# Designing a minibinder against very short patch repair endonuclease

The surface that the binder covered on this bacterial DNA repair enzyme had distinct regions. An N-terminal stretch and helix offered methionines and arginines, a neighbouring patch was rich in aromatic rings, and the surrounding loops carried several positive charges.

Target sequence: MTDTVDRDTRSRMMSGIRGKDTAPERAVRSGLHRRGLRFRLNVSGLPGRPDIVLSRWNAVVFVHGCFWHRHAGCRFSYTPKSRVAFWRQKFRENVVRDRRVVKELTADGWNVHMLWTCEITPARIARLAKAIRGKRS

The starting binder was a helical protein of 65 residues: MSPLERELIKLVAERETNPEIAALWKEVAESEGELSDEFEMVLAAYVDRNGDEEADALLQKILRQ

Predicted structure:
């Protein structure tokens, strides 16, 4: 067998990624909630399926893994040494998609916020909370 | 599948809280075939999103070899 994982299985696993409640997401949510912000999860129909939606403040938050989303200058955003052409194409696609999602959400009137997983600290969450409160529709 | 890839996939299965998804990862960890480019991508996306330091270290070993 030349590939142990078929297409349907990969699709189910990828779908599980999108629905997963991760430790970084929990940390951000806890920090925002402690600071008086309230939010919804799993809101359908929004471009990019933001991790956190704060409708009262017209804000969405993405929690981005540094490798996948290409956090510039970050030690976690290293370049693979194998399958180089494949990864170069995939990273380009990821970056293009991320930019399009931000443009679409902004055009729909959302304030888009993003955190890198390597930067999740109480100070960063406090700064995020201040930014969310500083912008109202 | 390399021993490092199998080790990482086992760890991912152990850390997964959704039992249906955990079972899928475990099934892959117990298989004998090679992993495709597309599955390596799925594995990398999954690991990166979770922010698990141990899993990130294994992934980096796999991808930078």

Its third helix lay against target M14, F67, W68, F86 and W87. Its second helix met target M13, and its fourth reached the loop around target Y78. All structures and outcomes described here were predicted by a model and have not been checked by experiment. Each step mutated the current lead, initially the starting binder, and was compared with it.

## Step 1: E16D, D37N and D56M

Predicted affinity increased with these mutations, and the variant became the current lead. The shorter D16 kept the salt bridge to target K20. In the third helix, N37 replaced a salt bridge to target R83 with a hydrogen bond and stayed against target F86. In the fourth, M56 reached target F76, whereas the aspartate had lacked a steady partner. That added nonpolar contact was a plausible benefit, although no mutation was tested alone.

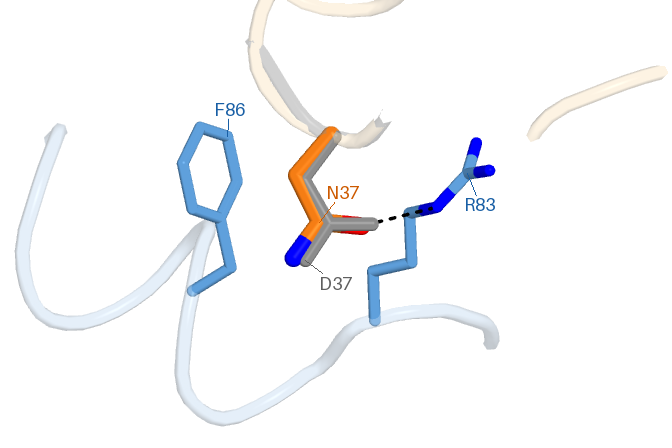
D37N is shown with target R83 and F86, with the old side chain gray, the new one orange and target residues blue, as in all close-ups. Here and below, any dashes link polar atoms that lie close in one sampled model; a bond that most other predictions lack is treated as absent in the text.

## Step 2: L24E and L63A

This pair was expected to hurt considerably and was dropped. In the second helix, E24 formed a salt bridge with target R12 but gave up the leucine's contact with target M13. In the fourth, A63 still touched target Y78 and P80 but could not reach F67. The new charge pair apparently did not repay the lost hydrophobic packing.

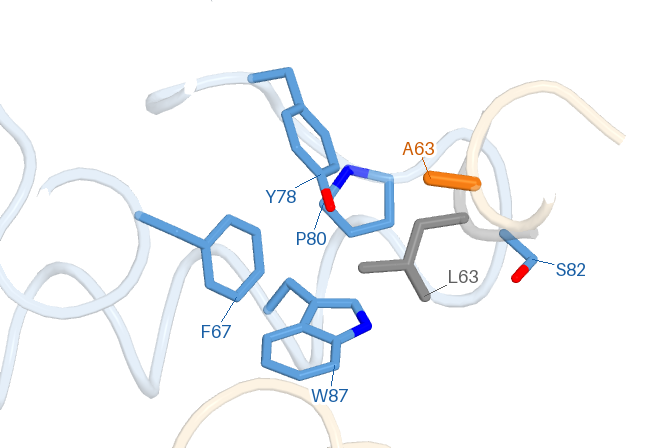
L63A is shown with target F67, Y78, P80 and W87.

## Step 3: E40Q and I62V

The variant was more likely to bind, by the model, and became the current lead. Q40, in the third helix, exchanged a salt bridge to target R83 for a hydrogen bond and kept the bond to target W87. A neutral amide thus seemed adequate beside this arginine. V62 only grazed target S82, and binder I21 gained a contact with target G16. These small changes did not clearly explain the gain.

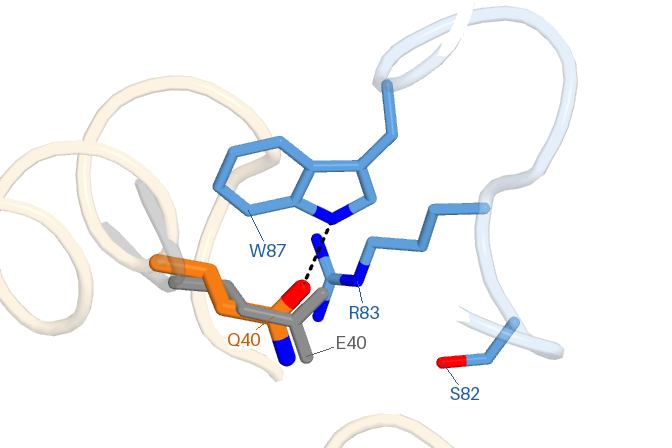
E40Q is shown with target S82, R83 and W87.

## Step 4: N37D and D48S

Predicted affinity fell sharply, and neither mutation was kept. D37 restored the original salt bridge to target R83. Further along the third helix, D48 had hydrogen bonded to the backbone of target C66, F67 and W68, and serine lost the bond to C66. A carboxylate suits a run of backbone NH groups, so the shorter, neutral hydroxyl may have been a poor substitute.

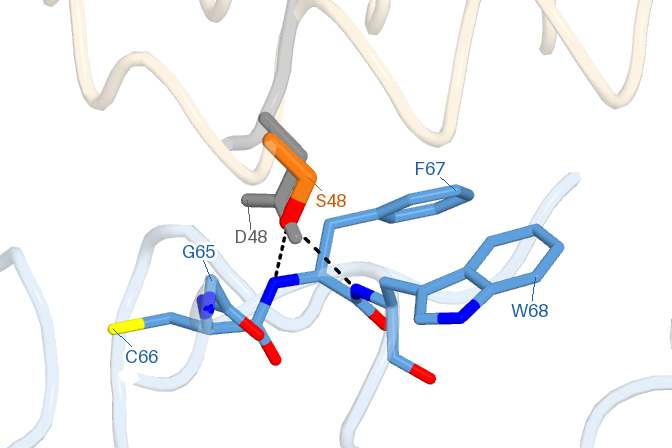
D48S is shown with target G65, C66, F67 and W68.

## Step 5: Q40W and L63E

By the model, this variant was much less likely to bind, so the current lead stood. W40 leaned against target R83 but lacked the glutamine's hydrogen bonds to R83 and W87. E63 made a side-chain hydrogen bond to target S82 but lost the leucine's contacts with F67 and W87. Placing a charge among these rings probably cost hydration without an adequate return.

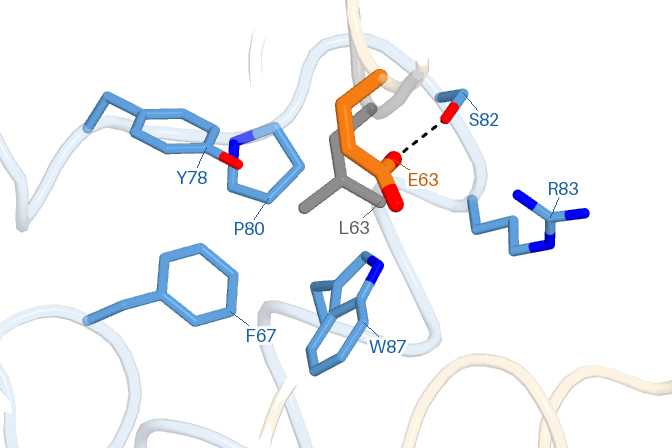
L63E is shown with target F67, Y78, P80, S82 and W87.

## Step 6: F39L and Y46V

These mutations in the third helix were expected to help, and both entered the current lead. L39 kept target V5 and R10 as neighbours, released M13 and gained D3. V46 held onto target I17 but no longer touched K20. In the second helix, binder I21 now met target M13, L24 met T9, and E20 formed a salt bridge with R12. Smaller side chains may have let that helix settle differently against the target.

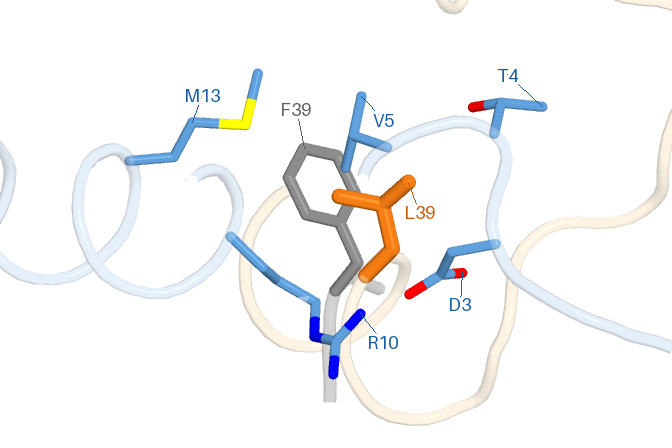
F39L is shown with target D3, V5, R10 and M13.

## Step 7: N37W and D48W

The double substitution was expected to hurt badly and was discarded. The model could not place the binder with confidence, so no new contacts could be read. Tryptophan probably could neither fit nor replace the small polar groups that had bonded to target R83 and to the backbone from C66 to W68.

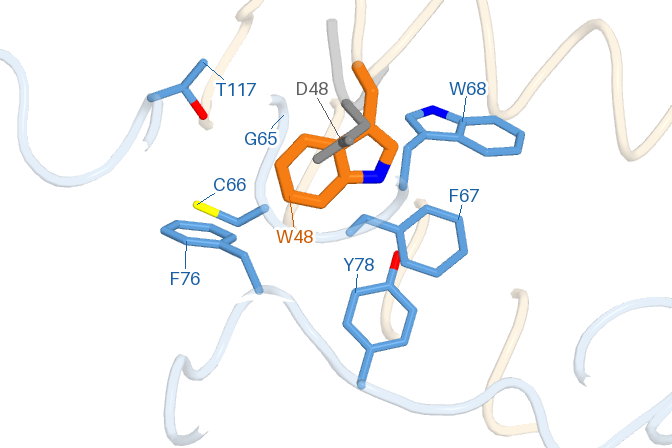
D48W is shown with target G65, C66, F67, W68 and Y78.

## Step 8: N37Q and D48Y

Predicted affinity decreased, leaving the current lead in place. Q37 lay against target R83 and F86 without the asparagine's hydrogen bond. Y48 touched target F67 and bonded to Y78, but abandoned the backbone of C66, F67 and W68. The result suggested that an aromatic contact was a poor trade for precisely placed polar bonds.

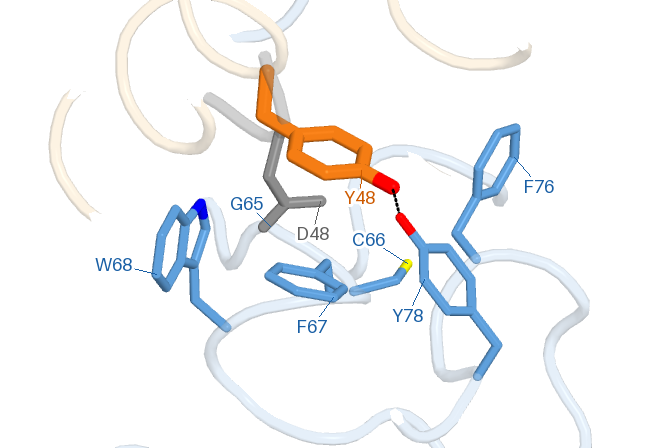
D48Y is shown with target C66, F67, W68 and Y78.

## Step 9: D48S and R49S

With these serines the binder was less likely to bind, by the model, and they were not retained. S48 touched target F67 but this time made no backbone hydrogen bonds. R49 had bonded to the backbone of target I17 and formed salt bridges with target E25 and D51, whereas S49 merely brushed I17 and T22. The contacts did not explain why this loss was milder than in step 4, which had started from an earlier lead.

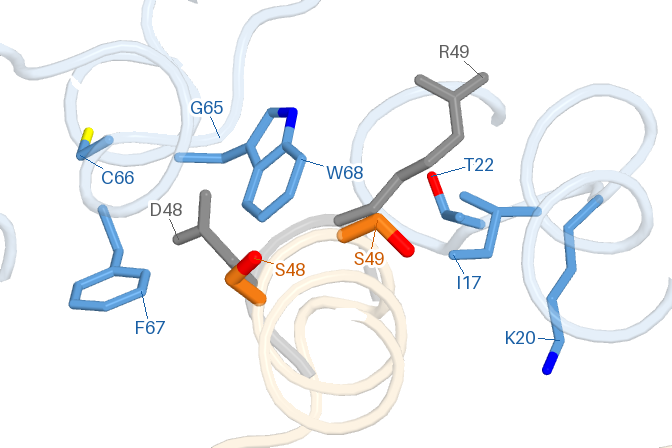
D48S and R49S are shown with target I17, T22, C66, F67 and W68.

## Step 10: E34R and N37M

This combination was expected to hurt and was set aside. E34, in the loop before the third helix, had only skimmed target T2. The arginine lay against target R83, bringing positive charges together. M37 touched target R83 and F86 but lost the hydrogen bond. Either repulsion or the missing bond could have been responsible.

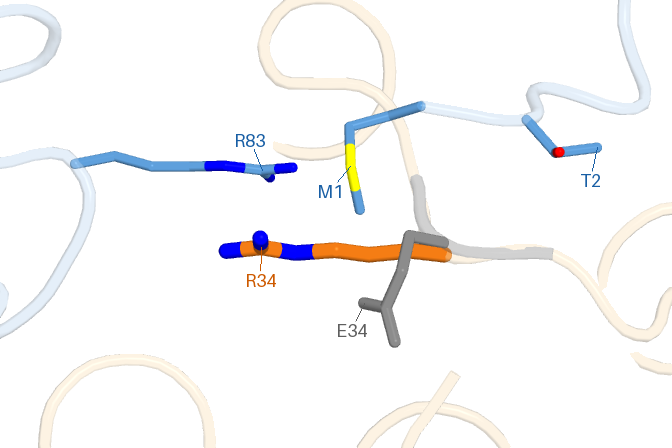
E34R is shown with target T2 and R83.

## Step 11: M41F, R64Y and Q65Y

A large decrease in predicted affinity ruled out this variant. F41 kept the methionine's neighbours, target W68, F86, W87 and K90, and added M14. A rigid ring may nevertheless have fitted that space less well than a flexible chain. Near the binder's C-terminus, Y64 lost the arginine's contact with target Y78 and its bond to the T79 backbone, while Y65 found no lasting partner. The cost could not be assigned to one mutation.

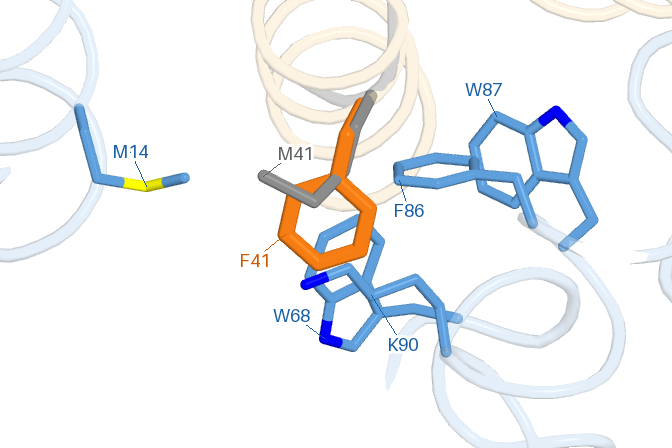
M41F is shown with target M14, W68, F86, W87 and K90.

## Step 12: G51Q and Q65A

Predicted affinity was essentially unchanged, and the current lead stayed. In the loop after the third helix, binder Q51 lay against target P24 and hydrogen bonded to T117. A65, like the glutamine before it, scarcely met target K81. Binder D48 lost its bond to target C66, which may have offset the new contacts at the rim.

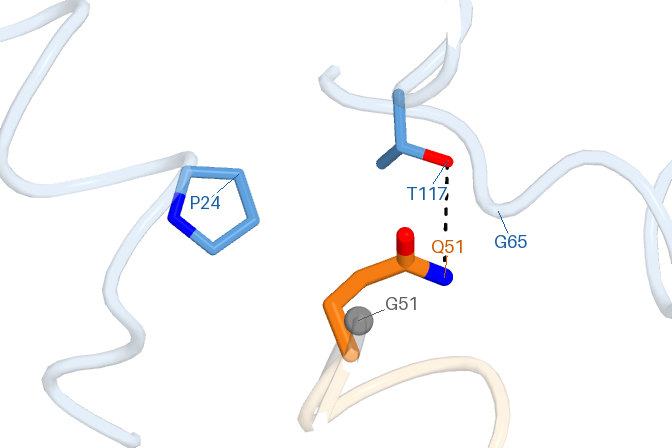
G51Q is shown with target P24, G65 and T117.

## Step 13: E38D and R64M

The variant was about as likely to bind, by the model, and was not adopted. The shorter D38 largely withdrew from target R10. M64 rested against target Y78, P80 and K81, removing a like-charge pairing with K81 but also the bond to the T79 backbone. Gains and losses may have cancelled, and arginine did not appear essential at binder position 64.

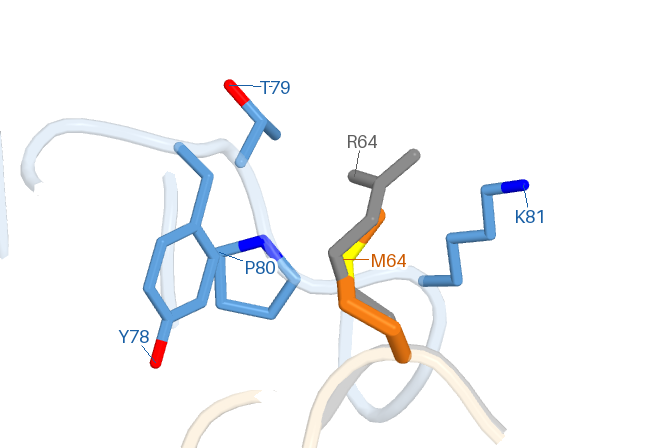
R64M is shown with target Y78, T79, P80 and K81.

## Step 14: R49T and N50W

These mutations were expected to hurt severely and were rejected. The binder shifted on the target, leaving T49 faintly touching target M1 and T4, far from the arginine's acidic partners. N50 had made only glancing contacts, and W50 made no steady ones. Salt bridges to target K20 and R12 also disappeared. R49 may have helped fix the binder's position, although the added tryptophan could also have displaced it.

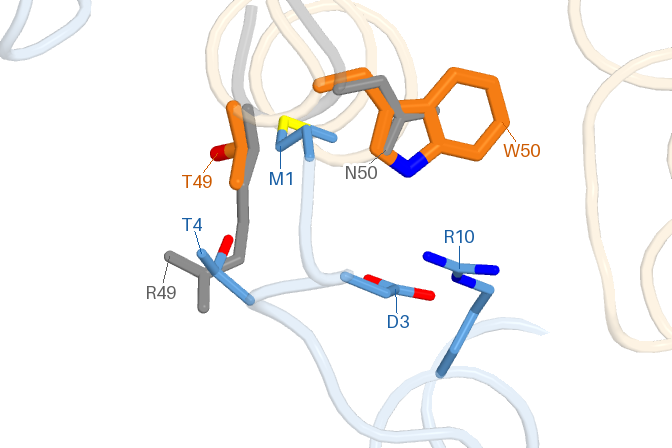
R49T and N50W are shown with target M1, D3, T4 and R10, with the old binder laid onto the new pose.

## Step 15: M56I, Q60D and L63N

Predicted affinity dropped steeply with these mutations in the fourth helix, and none was carried forward. I56 still met target F76. D60 stayed against target Y78 but lost a hydrogen bond, while N63 gained one to Y78 and lost touch with F67. Every replacement for L63 had surrendered that F67 contact, which pointed to a need for a sizeable nonpolar side chain.

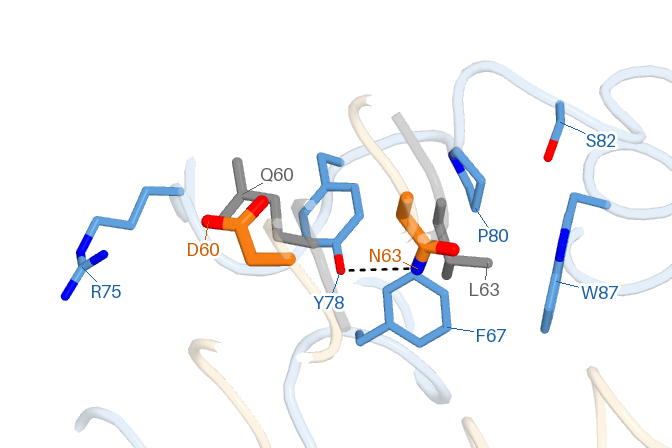
L63N and Q60D are shown with target F67, Y78 and P80.

## Step 16: Q40R and M56L

The model made this variant far less likely to bind, and the current lead was retained. L56 preserved the contact with target F76. R40, however, replaced the hydrogen bond to target R83 with a close approach of like charges, and binder L35 and S36 lost their backbone bonds to R83. Disruption around that arginine seemed the likelier cause.

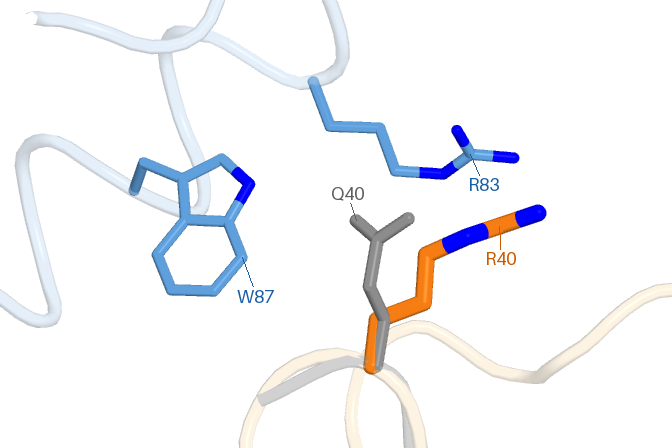
Q40R is shown with target R83 and W87.

## Step 17: L35R, L39R and R49P

This set was expected to hurt greatly and was not kept. No reliable placement of the binder emerged. Judging from the current lead, R35 would have added positive charge near target R83, and R39 near target R10. P49 would have removed the salt bridges to target E25 and D51 and could have distorted the third helix.

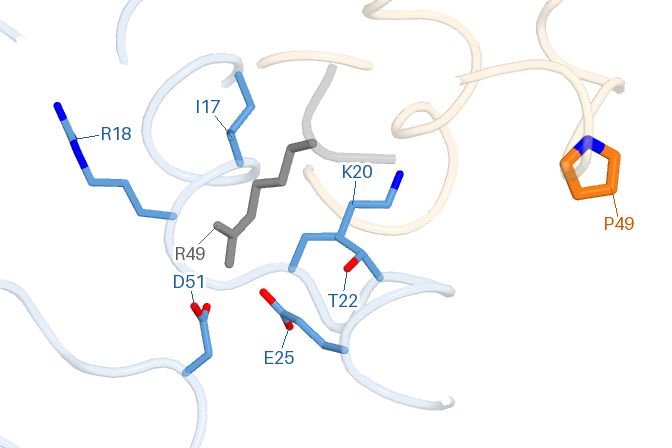
R49P is shown with target I17, T22, E25 and D51, with the variant laid onto the earlier design's pose.

## The final design

The best design was the lead from step 6, carrying E16D, D37N, F39L, E40Q, Y46V, D56M and I62V. Its predicted affinity was far higher than that of the starting binder, and its interface was modelled with confidence.

Final sequence: MSPLERELIKLVAERDTNPEIAALWKEVAESEGELSNELQMVLAAVVDRNGDEEAMALLQKVLRQ

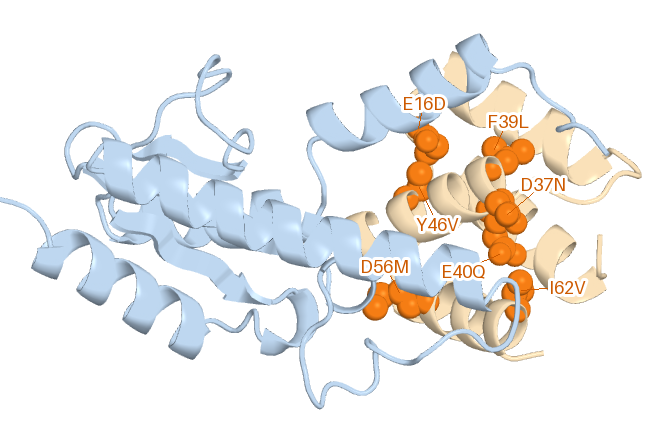
The whole final complex is shown with the target pale blue, the binder pale orange and side chains that differ from the start as orange spheres.

## What the predictions favored against this target

Because mutations came in groups, these preferences remained inferences. The predictions favored a hydrophobic interface, with binder M41, A44 and A45 against the aromatic patch of target F67, W68, F86 and W87. Leucine suited binder position 63 beside target F67, Y78 and P80, and M56 extended the contact to target F76. Binder I21, L24, W25, L39, V42 and V46 covered the target's N-terminal region, with aliphatic side chains favored at 39 and 46.

The favored polar anchors were aspartate at binder position 48, facing the target backbone from C66 to W68, and arginine at 49, reaching target E25 and D51. Beside target R83, the best design used the neutral amides N37 and Q40.

The predictions argued against positive charge near target R83, tryptophan at binder positions 37 or 40, replacement of D48 or R49, and small or polar residues at 63. Extra contacts at the rim, such as those of binder Q51, brought no evident gain in predicted affinity.